# Substitutions in an antibody Fv against a bacterial DUF6916 protein

The target was a bacterial DUF6916 domain-containing protein, possibly a single domain of it: MLEKVEKAMFEPHLGELFQLGSDDAALLQVKLVEVNSLGSKPQENELREPFSLVFKDEQEESLPQGIYALNHEKLGQLDIFLVPIGPAREDGFLYEAVFA

The starting Fv, numbered sequentially along each chain, was: VH: QVQLVQSGAEVKKPGSSVKVSCKASGGISSLYQISWVRQAPGQGLEWMGGIIPMFGITNYAQKFQGRVTITADESSAYMELSSLRSEDTAVYYCATGAEKHHTLALHYWGQGTLVTVSS VL: DIQMTQSPSTLSASVGDRVTITCRASQNVYKWVAWYQQKPGKAPNLLIYKSSKLQTGVPSRFSGSGSGTEFTLTISSLQPDDLATYYCQQTYVGLTFGQGTKVEVK

Folding the sequences together gives this model.
């Protein structure tokens, strides 16, 4: 369950490559470039500290918002909802996944 | 195959709220997104917003931000529109995509729910 | 929100005519555009996604093209069953529709 996914799981992997898949069977490499806190400590009825991840690809066309399979050698596979947030400074595009 | 069955037609007064339900044939957890789209008489399609049940994420069109609330439980999605006006008279549809990791287009549509707002 | 501007609003054509409908996005949506057909009293039916991919079961006389900000839906030879209203939709961020094109018999 995504409820068990926490910011601390990703912090050691900042700068590392992940694989991103879709039902189109295309495999893309993305780099984890940011791990951000989106709030203070959890409330009693909250499951975790809210956070976001920013990934960068090097494709010629941006991916649409949607649910993707994210794969990493040590973290395994999880489904994420990505939203494109614009072109990167040099090449490729940036995407954000929010975990609230 | 996904079937989306919506609640029945409603007649509302200006200033009130309406809540339309959308029941999915395999439950909501079998769907990766639910969108709400409305169509006023003689007018075009208008995307209102959607929910991603797996993540609890909602996204609303700016026009409806602050007036629309989209929620889901195990069997159904719901769209609530507040502060109704006569211009909100429309058919309201729920719709979903075909695949888990492919949310590009709306393949399955509910039958629509007519909401009439009149004095 | 990304705006989609569709033209023409109404199109009169005869059976057998080639019909072209255009949609313009307010910003780059790459290839992420879908097209729908809607007949009176019915929910929309998906025709095209990813700008040019034909949905299963849709007749081959329908085709789509475009990328970036300009997109077209083409019906190579209009049939009586094709008399309907057509909508484009960007599927990049959000799901904004064009205002529609009604295809009528001349």
């Amino acid at each position: 369950m995504l409820e068990k996914v926490e910011k601390a799981m990703f912090e050691p992997h900042l700068g590392e490559l992940f694989q991103l898949g879709s039902d189109d069977a295309a495999l893309l490499q993305v780099k984890l470039v940011e791990v951000n806190s989106l709030g203070s400590k959890p409330q009693e009825n909250e499951l975790r500290e809210p956070f976001s991840l920013v990934f960068k690809d090097e494709q010629e066309e941006s991916l649409p918002q949607g649910i993707y399979a994210l794969n990493h050698e040590k973290l395994g596979q999880l489904d994420i909802f990505l939203v494109p947030i614009g072109p990167a400074r040099e090449d490729g595009f940036l995407y954000e996944a929010v975990f609230a | 195959q996904v079937q989306l069955v919506q609640s029945g037609a409603e007649v509302k007064k200006p200033g009130s709220s309406v809540k339309v339900s959308c029941k999915a044939s395999g439950g909501i957890s079998s769907l990766y997104q639910i969108s709400w789209v409305r169509q006023a008489p003689g007018q075009g399609l208008e995307w209102m917003g959607g929910i991603i049940p797996m993540f609890g994420i909602t996204n609303y069109a700016q026009k409806f931000q602050g007036r629309v609330t989209i929620t889901a439980d195990e069997s159904s999605a719901y769209m609530e529109l507040s502060s109704l006006r006569s211009e909100d008279t429309a058919v309201y549809y729920c719709a979903t995509g075909a695949e888990k990791h492919h949310t590009l287009a709306l393949h399955y549509w509910g039958q629509g729910t007519l909401v009439t707002v009149s004095s | 929100d990304i705006q989609m501007t569709q033209s023409p609003s109404t199109l009169s054509a005869s059976v057998g005519d080639r019909v072209t409908i255009t949609c313009r996005a307010s910003q780059n949506v790459y290839k992420w555009v879908a097209w729908y057909q809607q007949k009176p009293g019915k929910a929309p039916n998906l025709l095209i996604y990813k700008s040019s991919k034909l949905q299963t079961g849709v007749p081959s006389r329908f085709s789509g093209s475009g990328s970036g900000t300009e997109f077209t839906l083409t019906i190579s030879s209009l049939q009586p069953d094709d008399l309907a209203t057509y909508y484009c939709q960007q599927t990049y961020v959000g799901l904004t529709f064009g205002q529609g094109t009604k295809v009528e018999v001349k």

None of these binders was made or assayed, and every structure and binding effect was computed.

Round 1. Heavy T103E+L104F changed two CDR-H3 residues that had no steady contact with the target. The variant was predicted to bind better and became the incumbent. Heavy F104 now lay against target Q65, G66 and F81, while heavy E103 still made no lasting contact. Light V93 gained target V83, and heavy H101 lost target Y68. The ring probably covered surface that leucine had left open, although the two substitutions were not separated.

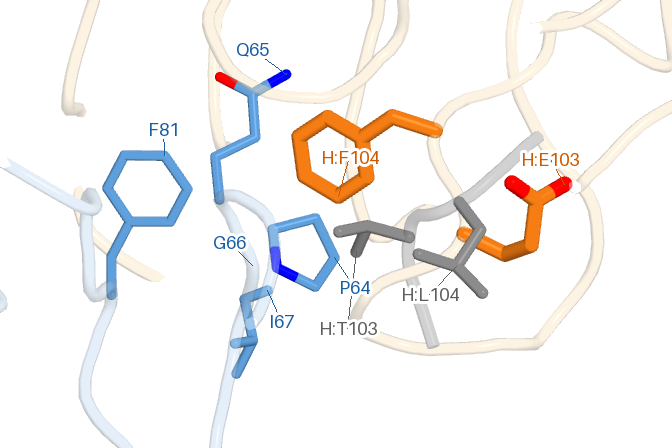
Heavy T103E+L104F near target Q65, G66 and F81, with old side chains gray, new ones orange and target residues blue. Only one of the repeated predictions is pictured each time, with dashes for its possible hydrogen bonds; the text counts only contacts that most of the models share.

Round 2. Heavy F55Y came with light Y30E+Y92N. Heavy F55, in CDR-H2, had covered target L2, I67, D79, I80 and F81. Light Y30 had rested on target E61, S62 and F93, while light Y92 had touched target S62, L63, P64 and P84 and hydrogen-bonded to S62 and the Q65 backbone. Following these substitutions, predicted binding was severely impaired. No reliable pose emerged, perhaps because two broad aromatic contacts were removed together.

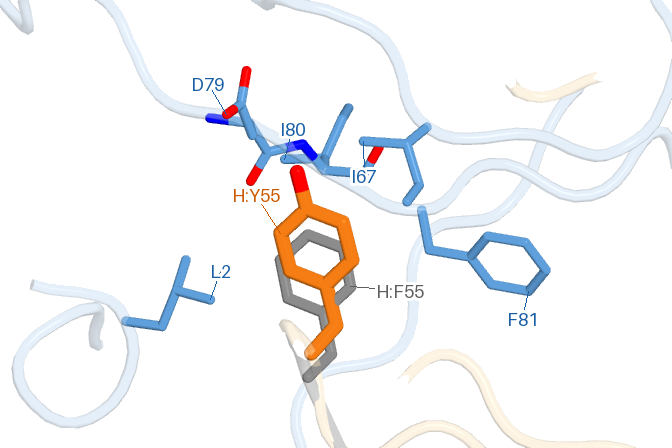
Heavy F55Y laid onto the incumbent's pose, near target L2, I67 and F81.

Round 3. Heavy G56R+A98D put charges into CDR-H2 and CDR-H3, at positions with no stable target contact. Predicted affinity was lower than the incumbent's. Neither new residue engaged the target, yet heavy H101 lost its hydrogen bonds and packing with target D23. The cost may have come indirectly, through a shift in CDR-H3.

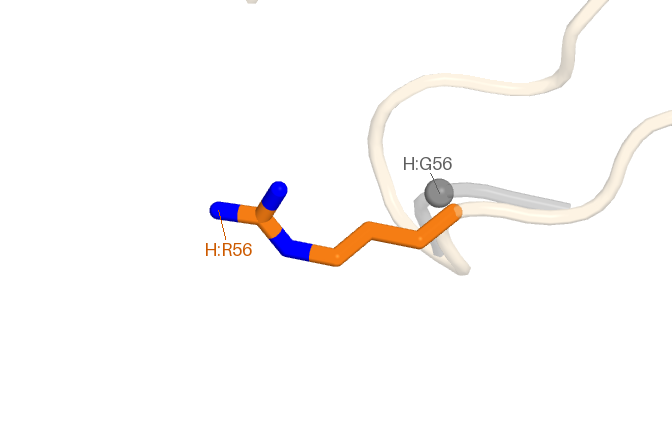
Heavy G56R, with no target residue close enough to draw.

Round 4. Heavy Y32R, at a CDR-H1 residue touching target I67, joined light Y30D+Y92E, at the two tyrosines beside target S62. This variant was expected to bind far worse. Heavy R32 kept I67, but light D30 lost its packing and sat near the like charge of target E61. Light E92 kept its hydrogen bonds but gave up target L63 and P64, and heavy H101 released target D23. Repulsion and lost ring surface probably both contributed.

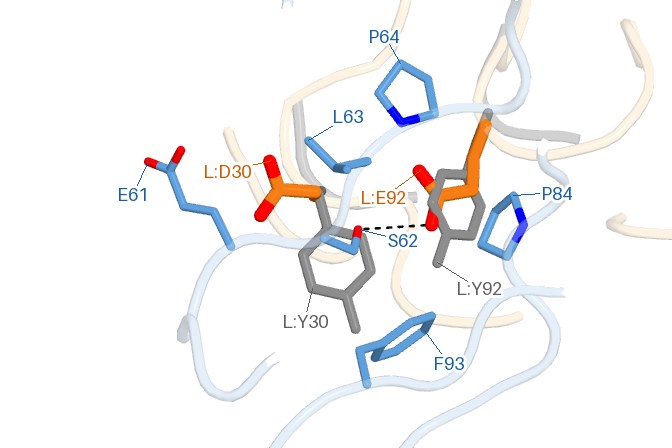
Light Y30D+Y92E near target E61, S62, P64 and F93.

Round 5. Heavy M54L+K100N+F104W replaced a methionine that grazed target L2, I67 and D79, a lysine resting on target D23, and the ring against target Q65, G66 and F81. The modelled complex showed impaired binding. Heavy L54 had no steady contact, heavy N100 kept D23 and added a hydrogen bond to target D24, and heavy W104 reached nothing new. Removing a positive charge beside two aspartates may have hurt.

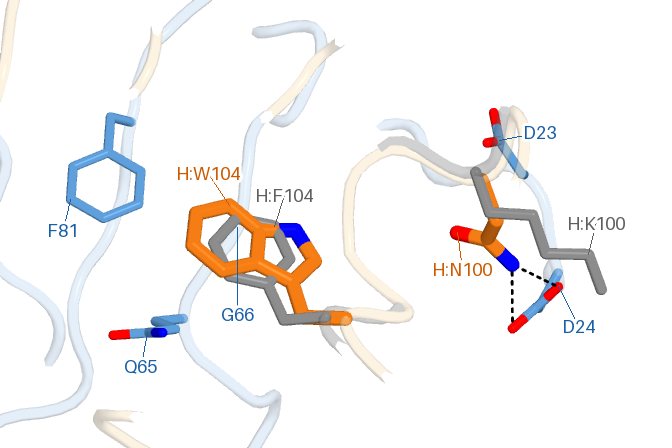
Heavy K100N+F104W near target D23, D24, Q65 and F81.

Round 6. Heavy Y32K+F55L changed two residues touching target I67, and light Y92F removed the hydroxyl near target S62. Against the incumbent, computed affinity fell. Heavy K32 traded I67 for a salt bridge to target D23, which heavy H101 let go. Heavy L55 kept the phenylalanine's partners, while light F92 lost S62 and gained target F93. The new salt bridge apparently did not repay the lost hydrogen bonds.

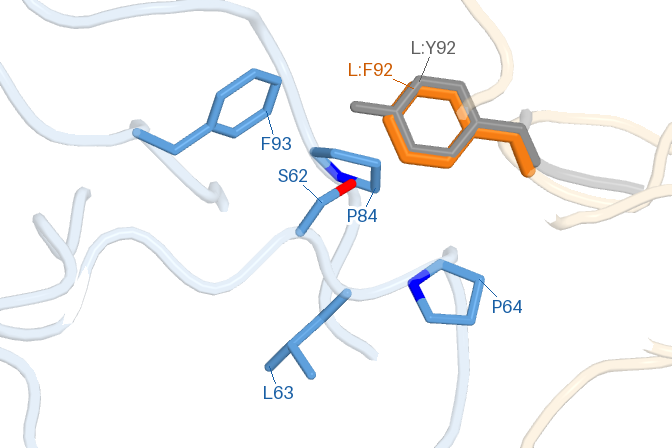
Light Y92F near target S62, L63, P64, P84 and F93.

Round 7. In heavy H101I + light G94T, the histidine had hydrogen-bonded to target D23 and the I67 backbone, and the CDR-L3 glycine had bonded through its backbone to target Q65. The variant was predicted to bind much worse. The I67 and Q65 bonds survived, but heavy I101 lost D23, and light W32 lost its bond to the target S62 backbone. Isoleucine offers an aspartate no polar partner, and threonine may have strained the light loop.

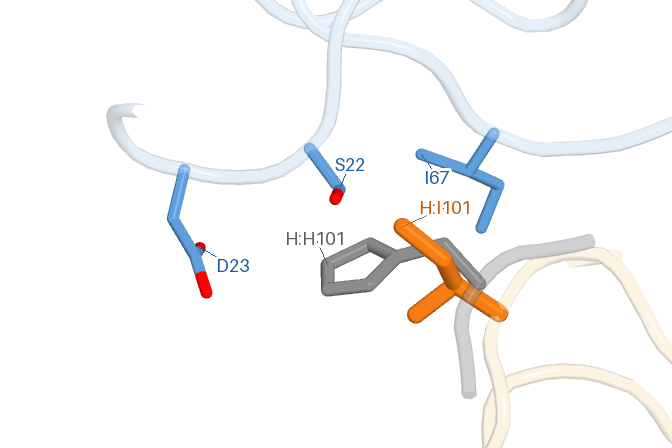
Heavy H101I near target S22, D23 and I67.

Round 8. Heavy I52V+F55K altered two residues lying against target I67 and F81, and came with light Y92F beside target S62. Modelled binding was greatly impaired. Heavy V52 kept its partners, but heavy K55 exchanged all its packing for a salt bridge to target D79. Light F92 lost the S62 hydrogen bond, light Y30 lost target E61, and heavy H101 lost a bond to target D23, though heavy Y32 gained one to I67. A charge probably suited this largely hydrophobic patch poorly.

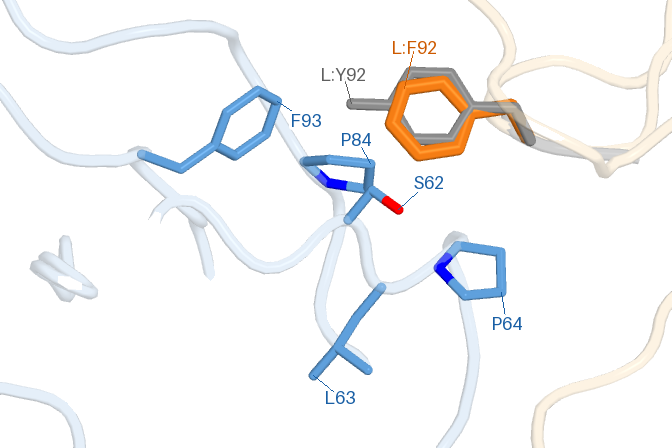
Light Y92F among target S62, P64, P84 and F93.

Round 9. Heavy H101N+H102F replaced two histidines that touched target D23, the first also holding target I67 and the second target P64 and Y68. Expected affinity was lower than the incumbent's. Heavy N101 added a hydrogen bond to the I67 backbone, and heavy F102 reached target S22, but both abandoned D23. That loss seemed to outweigh the gains.

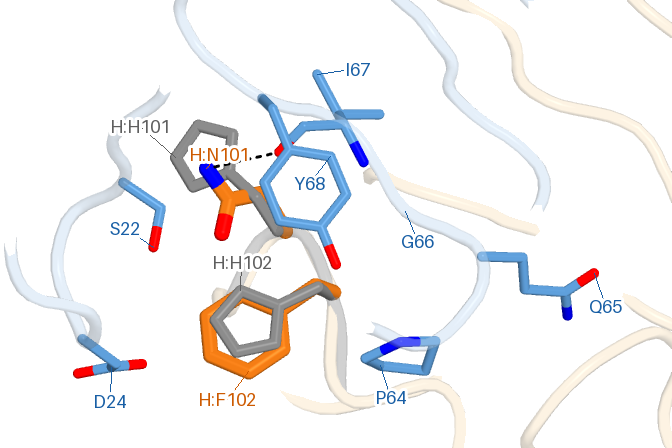
Heavy H101N+H102F near target S22, P64, I67 and Y68.

Round 10. Heavy F55A + light Y92P+G94Y changed the ring over target I67 and F81, and two CDR-L3 residues whose backbones bonded to target Q65. The variant was computed to bind far worse. It had no dependable pose, so any explanation is tentative. Alanine removes most of the packing surface, and proline lacks a backbone hydrogen to donate.

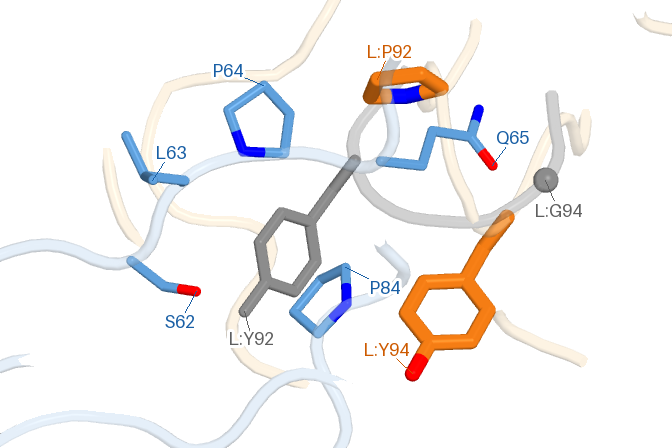
Light Y92P+G94Y laid onto the incumbent's pose, near target S62, P64, Q65 and P84.

Round 11. Heavy I57T + light G94L changed residues that contacted target F81 and Q65, respectively. Following this pair, predicted binding was impaired. Both contacts persisted, and light T91 added a backbone bond to Q65, but heavy H101 lost its hold on target D23. The local contacts did not explain that loss.

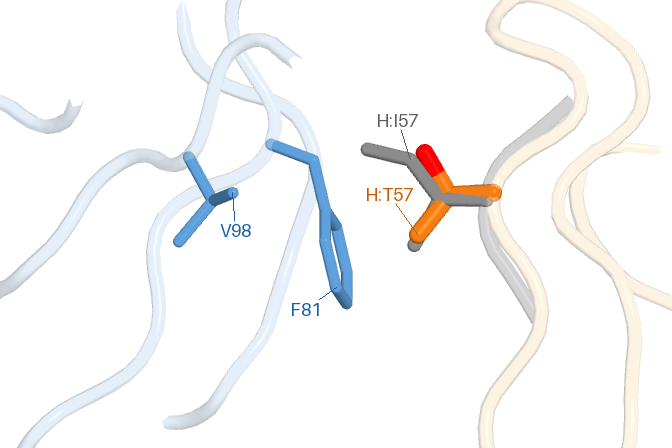
Heavy I57T near target F81 and V98.

Round 12. Light Y30N+G94E replaced the ring against target E61, S62 and F93 and the glycine bonded to target Q65. Predicted affinity again fell below the incumbent's. Light N30 swapped its packing for hydrogen bonds to S62, and light E94 kept Q65. Heavy H101 lost its bonds to target D23, and heavy F104 lost target F81. Small polar contacts may have been poor substitutes for the ring.

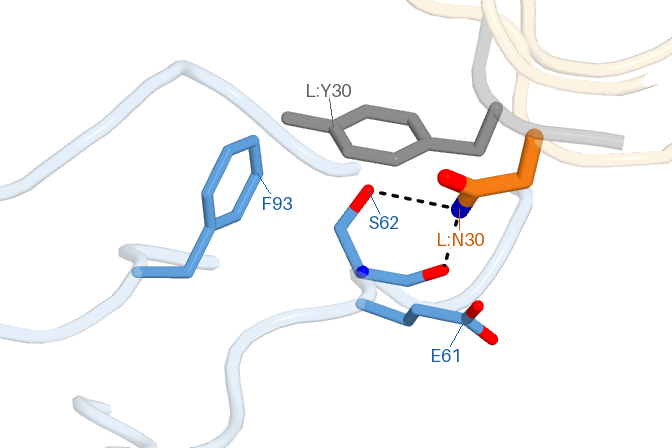
Light Y30N near target E61, S62 and F93.

Round 13. Heavy G56R+H101R+H102D changed the non-contacting CDR-H2 glycine and both histidines beside target D23. The variant was predicted to bind better and became the incumbent. Heavy R101 kept backbone bonds to D23 and target I67 and added a salt bridge to target D79, while heavy K100 paired with target D24. Heavy D102 bonded to target S22, despite lying near the like charges of D23 and D24, and heavy R56 had no steady contact. Arginine's reach and charge plausibly suited this acidic region, though no substitution was isolated.

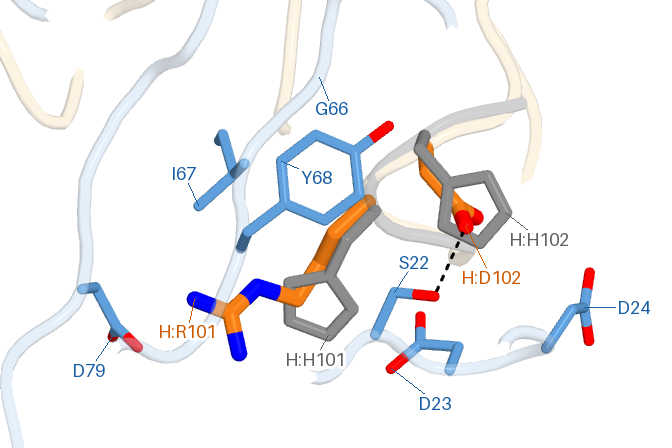
Heavy H101R+H102D near target S22, D23, D24, I67 and D79.

Round 14. Heavy F55W+D102N + light L95F changed the ring over target I67 and F81, the aspartate bonded to target S22, and a leucine that brushed target Q65. The complex showed sharply impaired binding in the model. Heavy W55 bonded to the target D79 backbone but lost I80 and F81, and heavy N102 retained only target Y68. Light F95 settled against Q65 and heavy R101 paired with target D23, but heavy K100 lost target D24 and light V93 lost target V83. Tryptophan may have been too bulky.

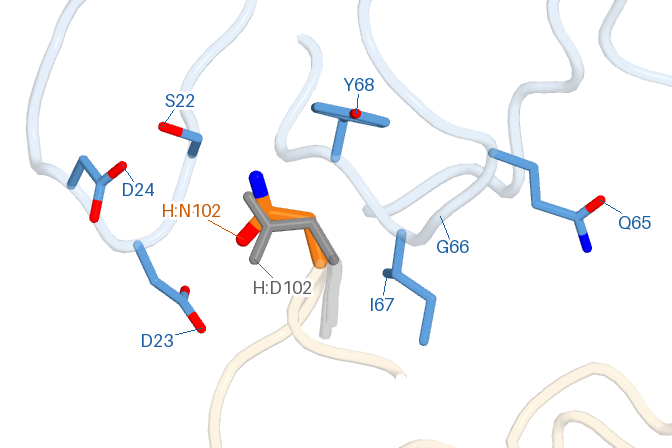
Heavy D102N near target S22, D23, D24 and Y68.

Round 15. Heavy Y32T+F55L shrank two aromatic residues that both touched target I67. Computed affinity was far below the incumbent's. The Fv took a different pose, with heavy T32 against target P84 and heavy L55 against target V83 and E96. Since leucine had kept its place in round 6, losing both the ring and the length of heavy Y32 may have helped dislodge the binder.

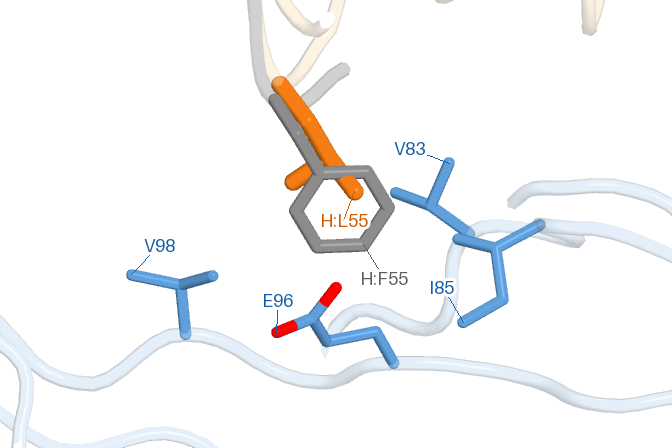
Heavy F55L near target V83 and E96, with the old binder laid onto the new pose.

Round 16. Heavy F55L, on the patch around target I67, was paired with light Y92S, at the ring spanning target S62, L63, P64 and P84. This variant was expected to bind worse. Heavy L55 lost only target L2, heavy M54 gained I67, and heavy D102 moved off the charge of target D23. Light S92 kept nothing but its backbone bond to target Q65, making the missing tyrosine the likelier cost.

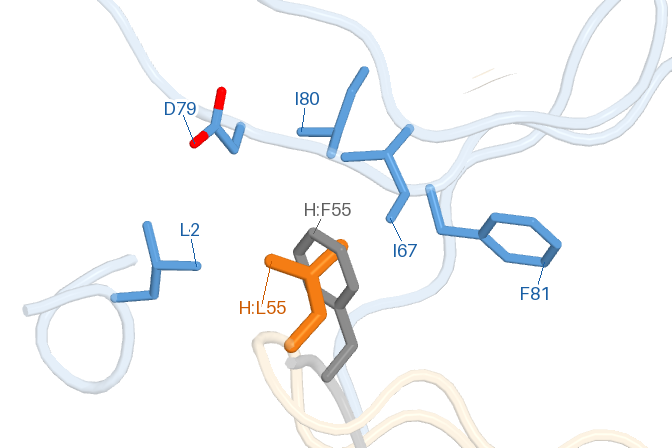
Heavy F55L near target I67, D79, I80 and F81.

Round 17. Heavy L31S+F55L+H107D combined the leucine substitution over target I67 and F81 with changes at two positions lacking steady contacts. Predicted binding improved, and the variant became the incumbent. Heavy L55 kept all the ring's partners, while heavy S31 and D107 stayed unengaged. Heavy R56 formed a salt bridge with target E3, and heavy D102 traded its bond to target S22 for hydrogen bonding to target D23. Heavy K100 lost target D24, but heavy D102 also left that like charge. Leucine was evidently tolerated, and the gain may have come from these surrounding adjustments.

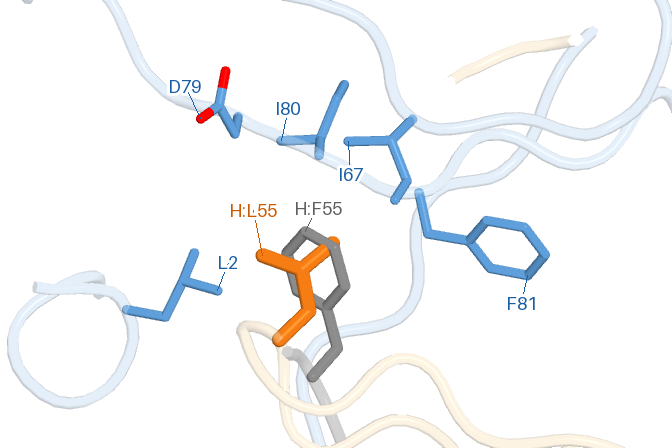
Heavy F55L near target L2, I67, D79, I80 and F81.

Round 18. Heavy D102N+F104T + light K31Y replaced the aspartate against target S22, D23 and Y68, the ring against target Q65, G66 and F81, and a lysine that skimmed target E61. Predicted affinity was much lower than the incumbent's. No trustworthy pose was found. Losing the ring was a plausible cause, but heavy D102N had also accompanied the large drop in round 14.

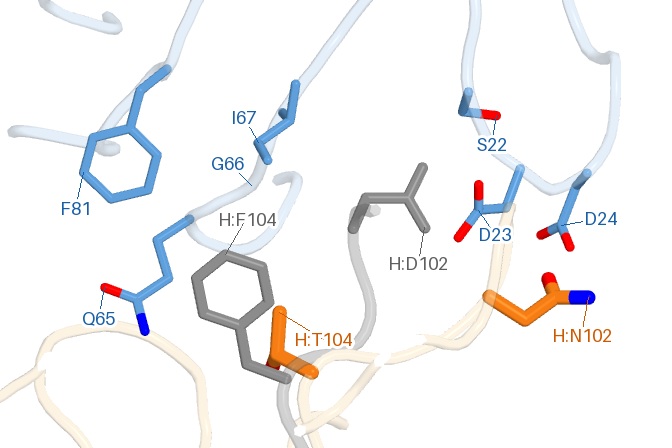
Heavy D102N+F104T laid onto the incumbent's pose, near target S22, D23, Q65 and F81.

The best design was that of round 17, carrying heavy L31S+F55L+G56R+H101R+H102D+T103E+L104F+H107D and the original light chain. It had a confidently modelled interface and was predicted to bind far better than the start.

Its sequence was: VH: QVQLVQSGAEVKKPGSSVKVSCKASGGISSSYQISWVRQAPGQGLEWMGGIIPMLRITNYAQKFQGRVTITADESSAYMELSSLRSEDTAVYYCATGAEKRDEFALDYWGQGTLVTVSS VL: DIQMTQSPSTLSASVGDRVTITCRASQNVYKWVAWYQQKPGKAPNLLIYKSSKLQTGVPSRFSGSGSGTEFTLTISSLQPDDLATYYCQQTYVGLTFGQGTKVEVK

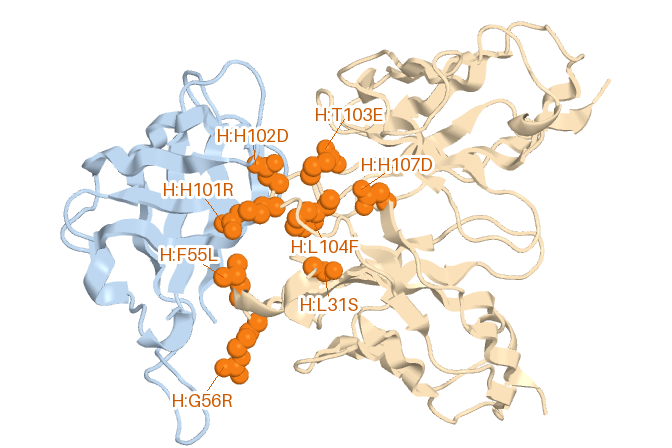
The final complex, with the target pale blue, the binder pale orange and side chains differing from the start as orange spheres.

The predictions favored hydrophobic cover around target I67 and F81, from heavy Y32, I52, I57 and F104, with leucine or phenylalanine at heavy 55. They also favored arginines that could reach the surrounding acids, heavy R101 to target D79 and heavy R56 to target E3, alongside light K50 at target D24. Hydrogen bonds from heavy R101 and D102 held target D23, whose loss recurred among variants predicted to be weaker.

In the light chain, the predictions favored keeping aromatic Y30, W32 and Y92 along target E61 to P64, and glycine at position 94 beside target Q65. The choices to avoid appeared to be small or acidic replacements for the light tyrosines, a charged or very bulky residue at heavy 55, and giving up packing for a lone salt bridge. Because substitutions always came in groups, each of these preferences remained an inference.